The target was a DUF6706 family protein from Sphingobacterium.

Target sequence: MIIREALKAKVSIPAKQNTIDLILTENGLVPENEYNPADETARRNMDLSQAGLILWICTNPKSVKELDYQITQQDITDLLNLRAGILRRWGVNDEFADEGPTIEIISELW

Starting nanobody, numbered sequentially along the chain: EVQLVESGGGLVQAGGSLRLSCVASGITLGLYSMAWYRQPPGNERDWVATIIGSFPGYADSVKGRFTVSRDNAKNTLYLQMNSLEPEDTATYYCWDNFNYIWGQGTLVTVSS

The predicted pose of the binder on its target:
Amino acid sequence: MIIREALKAKVSIPAKQNTIDLILTENGLVPENEYNPADETARRNMDLSQAGLILWICTNPKSVKELDYQITQQDITDLLNLRAGILRRWGVNDEFADEGPTIEIISELW
Amino acid sequence: EVQLVESGGGLVQAGGSLRLSCVASGITLGLYSMAWYRQPPGNERDWVATIIGSFPGYADSVKGRFTVSRDNAKNTLYLQMNSLEPEDTATYYCWDNFNYIWGQGTLVTVSS
């Protein structure tokens, strides 16, 4: 399975290919290459790409609604909790890593 | 440690319905990304559906016919398959996207 398809399968919400490819490239992955989950660096970069795509989806309600997708407040909570778990697994900390404050801020965009 | 056990596969006629189950042990299914994949005879595994919390997504080939869901009280992931076609014949696998764990698979055969 190529890396682009693997990220799409990890996050079931549609996004434009340019968005998916940018997130992958920012995390050191080449979208057309084969995904090897046995490689720890590839796993880390894929997991962080999933976290990045989750944040993009939750902060871009207009783009998600254009694709005819409905996202509830509980869905946003679930997505951001998964993101936080991914960040904790790899020891990554950013401005949006704390679930409670992040959920409050982002939920108001919806 | 997560272990995933699929069940509910079998022989069904075209147009029929089947519900697959995936019981997790060693961890609560909770908020993690879980998925269904299928491997048709002689082919590679294909993505079928993903669910994150209660938010589902589907491959185009199954959209409108298949429904992924979970029951947290039973620690179980489901795949409801309706309007089955012979092309849906495959071994169906439960996949934990967070822990990178496959189930053993359950065979679904759709006869015409």

Every structure and every change in binding described here was computed, and none was measured in the lab.

Our first mutation, I52L in CDR2, was predicted to improve binding. Isoleucine had rested against the target's Leu79 and Leu82, while leucine kept Leu79 and exchanged Leu82 for Val11. Moving the branch point outward may have fitted this hydrophobic patch better. This became the working design.

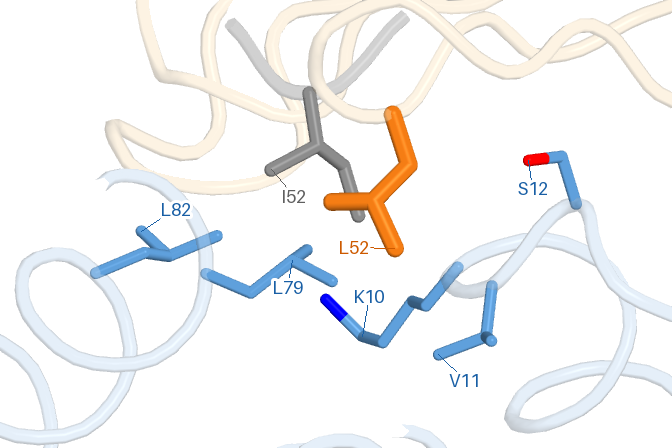
I52L, with the old side chain in gray, the new one in orange, and target residues including Val11, Leu79 and Leu82 in blue. In every panel, a dashed line is a polar contact in that particular model; the text goes by what most predictions agree on, which may be fewer bonds.

When L52F was introduced at the same position, the modelled complex was weaker. Phenylalanine added the target's Ile54 and Leu82 to leucine's contacts, but the binder's Pro56 lost a backbone hydrogen bond to target Tyr69. Perhaps the ring nudged the loop out of place. We kept leucine.

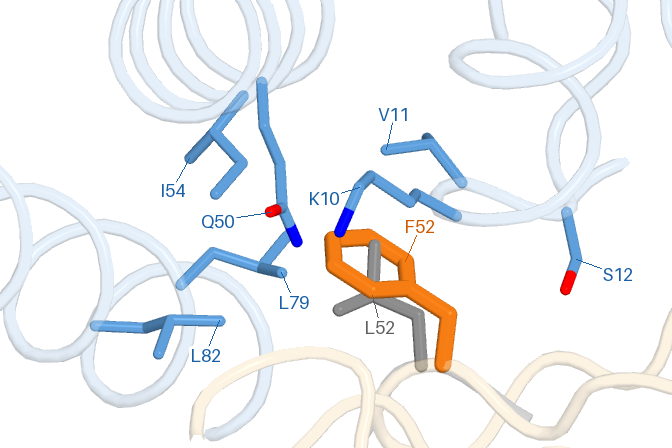
L52F beside target Val11, Ile54, Leu79 and Leu82.

For N97D, in CDR3, predicted binding went up. Asparagine had made a backbone hydrogen bond to the target's Lys10; aspartate formed a salt bridge with that lysine and a hydrogen bond to Gln50. The binder's Thr50 and Leu52 also gained backbone bonds to target Ser12, although the Pro56 bond was lost. The benefit may therefore have gone beyond the charge pair. We carried Asp97 forward.

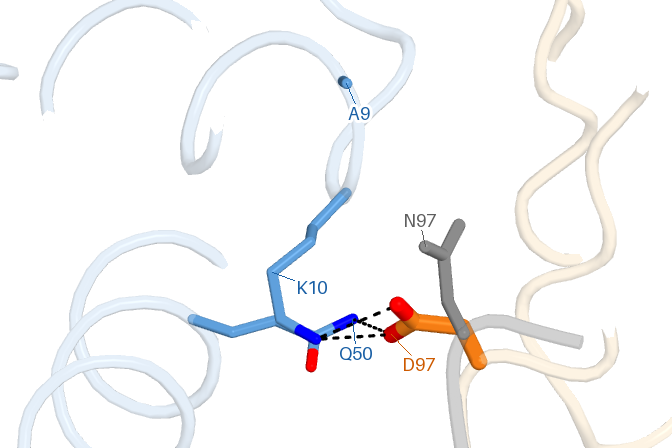
N97D with target Ala9, Lys10 and Gln50.

In the F55W variant, the computed interaction was weakened. This CDR2 phenylalanine had lain against the target's Ile13, Tyr69, Ile71 and Asp75. Tryptophan left Asp75 and reached Ile57, Val64 and Leu79, but the binder's Thr50 and Leu52 lost their bonds to target Ser12, suggesting that the bulkier ring disturbed the loop. Phenylalanine stayed.

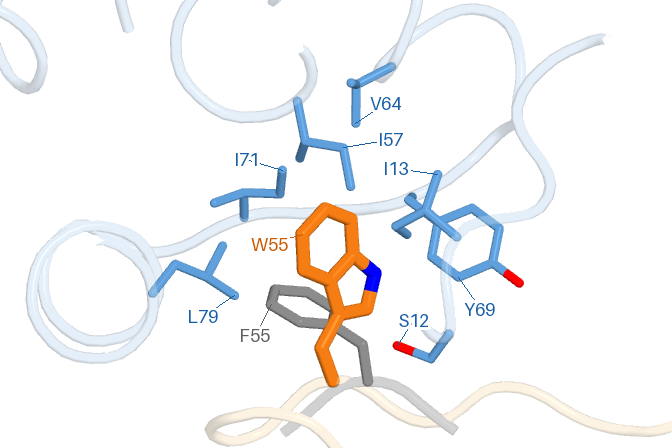
F55W among target Ile13, Ile57, Val64, Tyr69, Ile71 and Leu79.

The S33T+F98P design lost a great deal of predicted strength against the working design. In CDR1, residue 33 traded a hydrogen bond to the target's Lys10 backbone for one to Gln50. In CDR3, Phe98 had covered target Leu82, Gly85, Ile86 and Arg89, with a backbone bond to Arg89, whereas proline only grazed that arginine. Losing the ring was a plausible cause, but the mutations were not separated, and we kept neither.

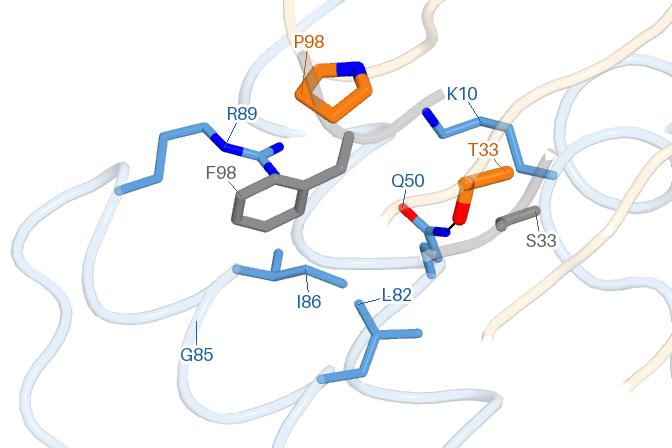
S33T+F98P with target Lys10, Gln50, Leu82, Ile86 and Arg89.

G53V was predicted to strengthen binding. This CDR2 glycine had made no lasting contact, while valine settled against Asp75, Asp78 and Leu79 on a target helix. Filling that space apparently outweighed the loss of the bond from binder Ser33 to target Lys10. Val53 joined the working design.

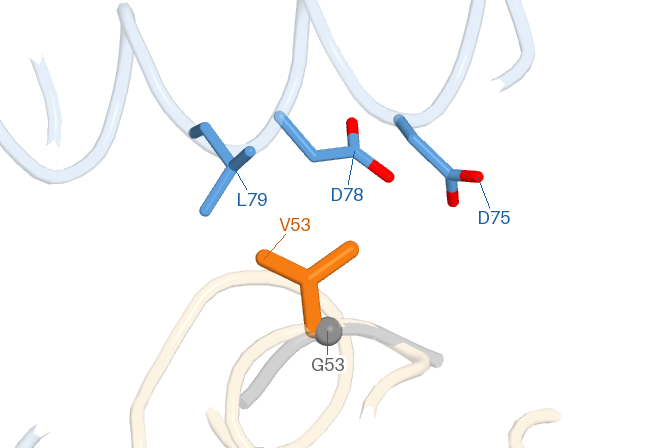
G53V against target Asp75, Asp78 and Leu79.

With D97I, the modelled complex was weaker. Isoleucine still touched the target's Lys10 but could not form the salt bridge, and the return of the binder's Pro56 bond did not compensate. A purely hydrophobic side chain seemed poorly suited to this polar spot, so aspartate remained.

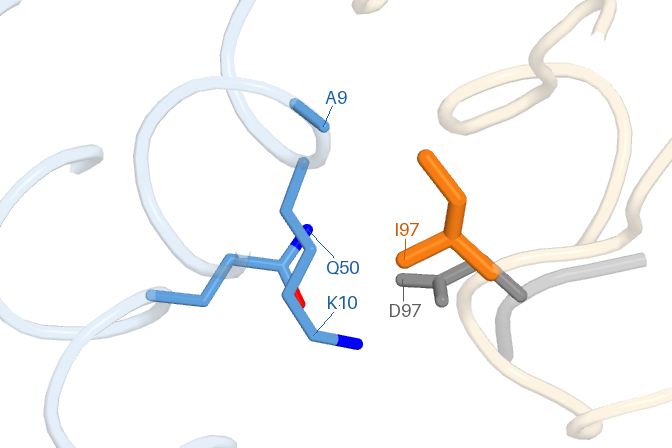
D97I near target Lys10 and Gln50.

For Y32I+D97N, predicted binding went down. In CDR1, tyrosine and isoleucine alike only brushed the target's Leu82, while asparagine at 97 stayed against target Lys10 without the salt bridge. This design alone could not tell us which mutation was responsible, and we dropped both.

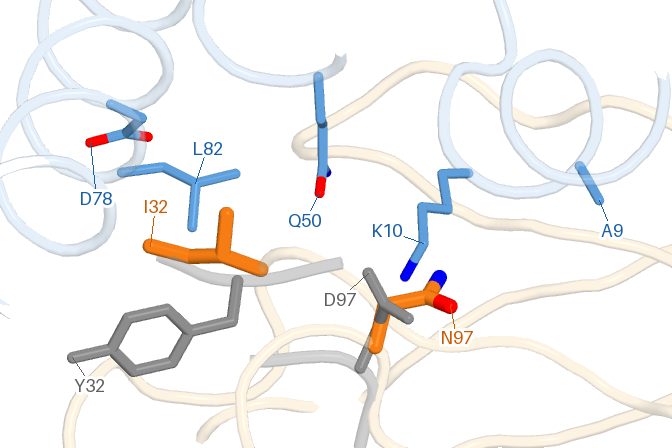
Y32I+D97N with target Lys10, Gln50, Asp78 and Leu82.

In the G57S variant, the predicted interaction was weakened. This CDR2 glycine had scarcely reached the target's Ser12. Serine touched it and formed a hydrogen bond, and the binder's Ser33 regained its bond to target Lys10, but Val53 slipped off target Asp75. Even a small side chain may have shifted the loop, so we retained glycine.

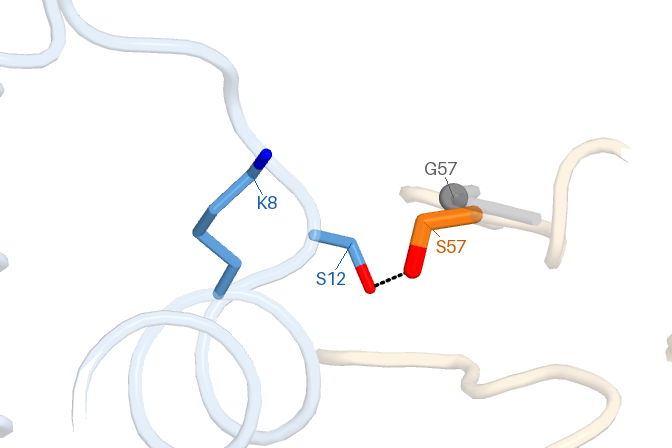
G57S beside target Lys8 and Ser12.

The L31F design held about the same computed strength as the working design. Neither side chain at this CDR1 position stayed in contact with the target, which probably explains the indifference. We left leucine in place.

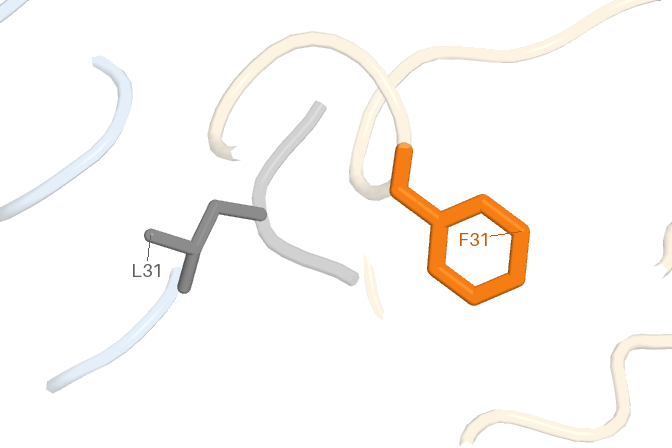
L31F, with the old binder laid onto the new pose and no target residue close enough to draw.

L52E+F55Y was predicted to weaken binding sharply. Glutamate put a charge among the target's Val11, Leu79 and Leu82. Tyrosine preserved phenylalanine's contacts and added hydrogen bonds to target Asp75 and the Thr72 backbone. Burying a carboxylate in a hydrophobic patch is usually costly, which made Glu52 the likelier culprit, though it was not tested alone. Neither mutation was kept.

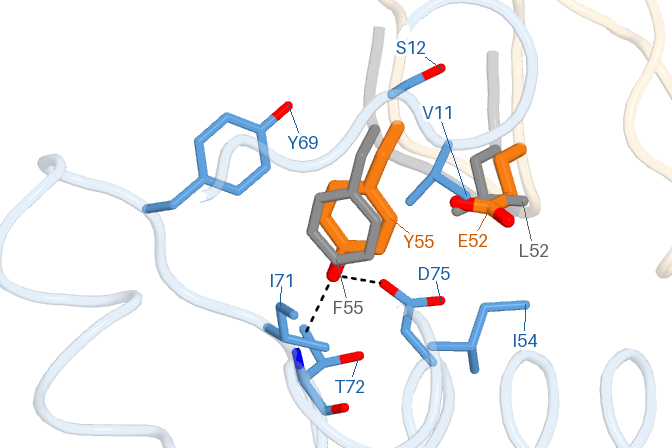
L52E+F55Y with target Val11, Tyr69, Ile71, Thr72 and Asp75.

When T50I+V53R was introduced in CDR2, the predicted complex was far weaker. Isoleucine lacked the hydroxyl with which threonine had bonded to the target's Ala9 backbone, and arginine replaced the compact valine that had sat against target Asp75, Asp78 and Leu79. The new binder could not be placed reliably, so we had no contacts from which to apportion blame. We discarded the pair.

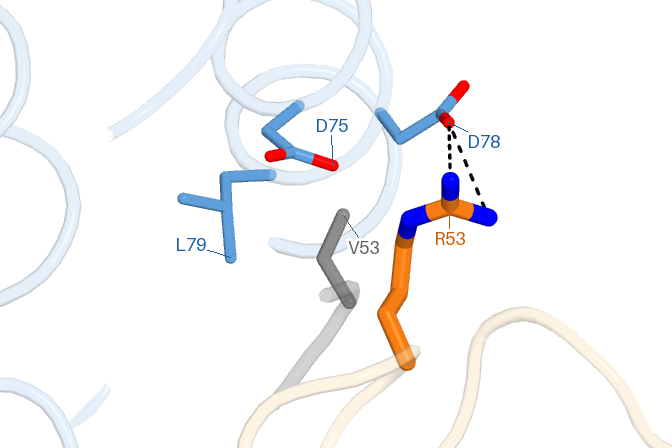
V53R with target Asp75, Asp78 and Leu79.

For F98Y, predicted binding stayed about level. Tyrosine, like phenylalanine, lay on the target's Leu82 and Ile86 and kept the backbone bond to Arg89. Either ring seemed able to cover this helix, and the hydroxyl offered no evident advantage. Phe98 stayed.

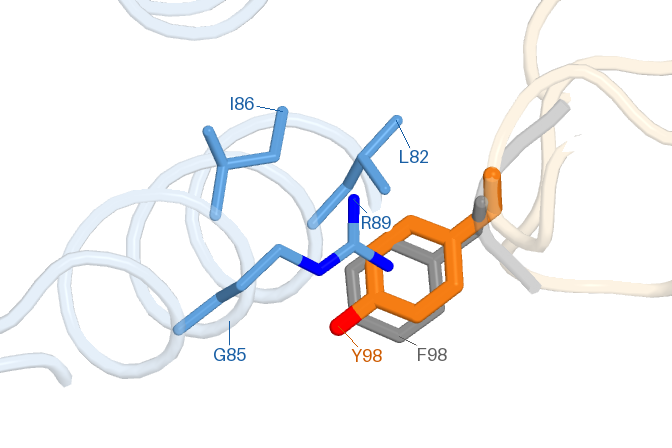
F98Y against target Leu82, Gly85, Ile86 and Arg89.

In the Y100D variant, the modelled interaction was greatly weakened. This CDR3 tyrosine had leaned on the target's Arg43 and Arg89 and hydrogen-bonded to Asp47. Aspartate hardly reached Arg43 and lost the rest. Despite the nearby arginines, it was probably too short, and its charge was unsuited to pairing with Asp47. We kept tyrosine.

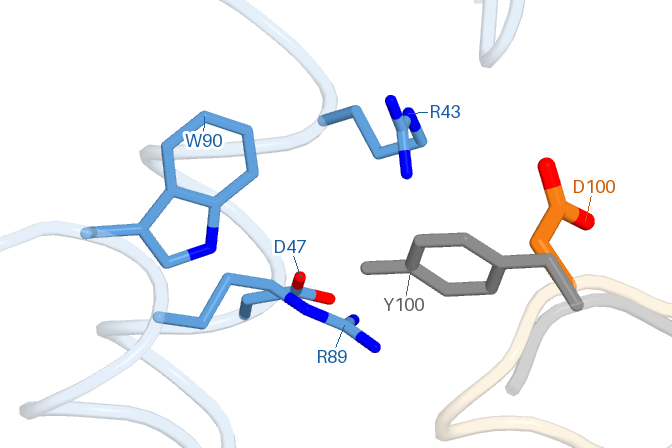
Y100D near target Arg43, Asp47 and Arg89.

D97N on its own roughly matched the working design in predicted strength. The salt bridge to the target's Lys10 gave way to a backbone hydrogen bond, and the binder's Tyr100 gained a bond to the same lysine. So the charge seemed dispensable in this background, despite its earlier benefit, and the decline with Y32I+D97N now pointed toward Y32I, although the contacts there did not explain it. Asp97 remained.

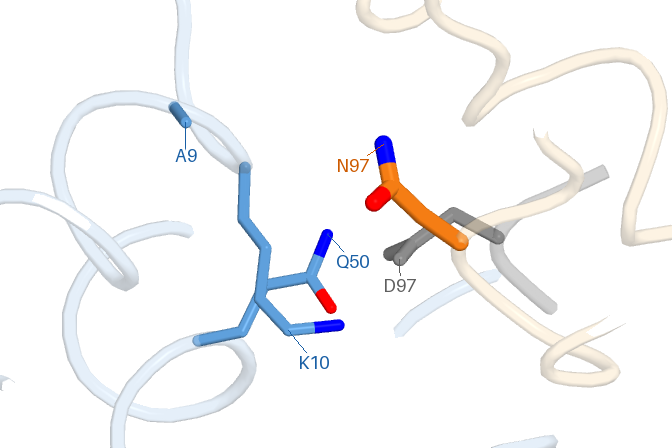
D97N with target Ala9, Lys10 and Gln50.

G57Y was predicted to weaken binding severely. Where glycine had only skimmed the target's Ser12, tyrosine pressed against Lys8, Ala9 and Ser12, and the binder's framework Trp47 picked up target Met1. As with serine, added contact brought no benefit, suggesting that this position needed glycine's small size or backbone freedom. Glycine stayed.

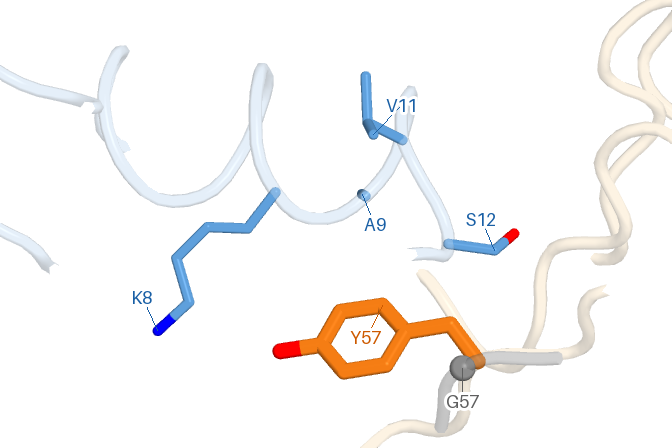
G57Y against target Lys8, Ala9 and Ser12.

With F55L+Y100K, the modelled complex was tighter. Leucine gave up the target's Asp75 but kept Ile13, Tyr69, Ile71 and the backbone bond to Ser12, and the binder's Pro56 regained its bond to target Tyr69. Lysine replaced tyrosine's hydrogen bond to target Asp47 with a salt bridge. It also lay near the target's positive Lys10 and Arg89, while the binder's Asp97 approached the similarly charged Asp47. The pair evidently tolerated those repulsions, though neither mutation could be credited separately. We kept both.

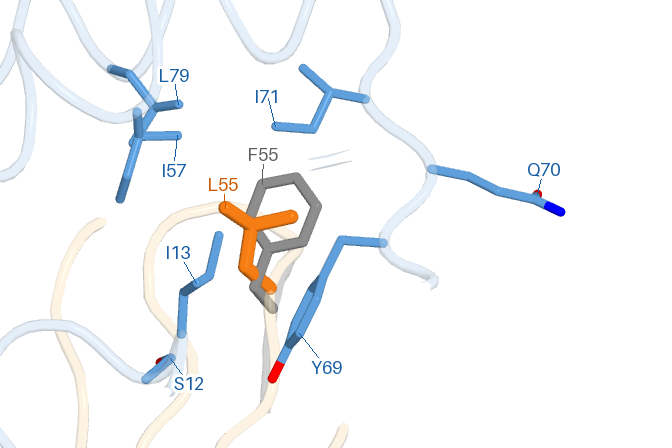
F55L among target Ser12, Ile13, Tyr69 and Ile71.

That gave the best design overall, carrying I52L+G53V+F55L+N97D+Y100K. It had a confidently modelled interface and was predicted to bind far better than the starting nanobody.

Final sequence: EVQLVESGGGLVQAGGSLRLSCVASGITLGLYSMAWYRQPPGNERDWVATILVSLPGYADSVKGRFTVSRDNAKNTLYLQMNSLEPEDTATYYCWDDFNKIWGQGTLVTVSS

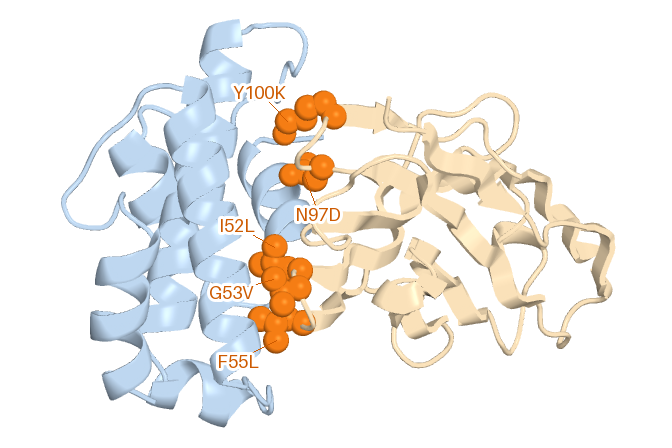
The final complex, with the target in pale blue, the binder in pale orange, and side chains that differ from the start as orange spheres.

So what did this target want? In CDR2, the predictions favored modest hydrophobic side chains: leucine at 52 against the target's Val11, Ile54 and Leu79, valine at 53 against Asp75, Asp78 and Leu79, and leucine or phenylalanine at 55 against Ile13, Tyr69 and Ile71. Around them, the binder's Thr50 and Ser54 supplied hydrogen bonds, and the loop's backbone held target Ser12 and Tyr69. In CDR1, Tyr32, which ended up bonded to target Asp78, seemed worth keeping.

In CDR3, the predictions favored aspartate or asparagine at 97 beside the target's Lys10, an aromatic ring at 98 over Leu82 and Ile86, and a long hydrogen-bond donor at 100 to reach Asp47, either tyrosine or, alongside Leu55, lysine.

They disfavored phenylalanine at binder position 52, tryptophan at 55, either replacement for Gly57, isoleucine at 97 and aspartate at 100. Glutamate at 52, proline at 98, and isoleucine at 50 with arginine at 53 were also suspect, though seen only in paired mutations. Several designs touched more of the target and were still predicted to bind less well, so fit appeared to matter more than bulk.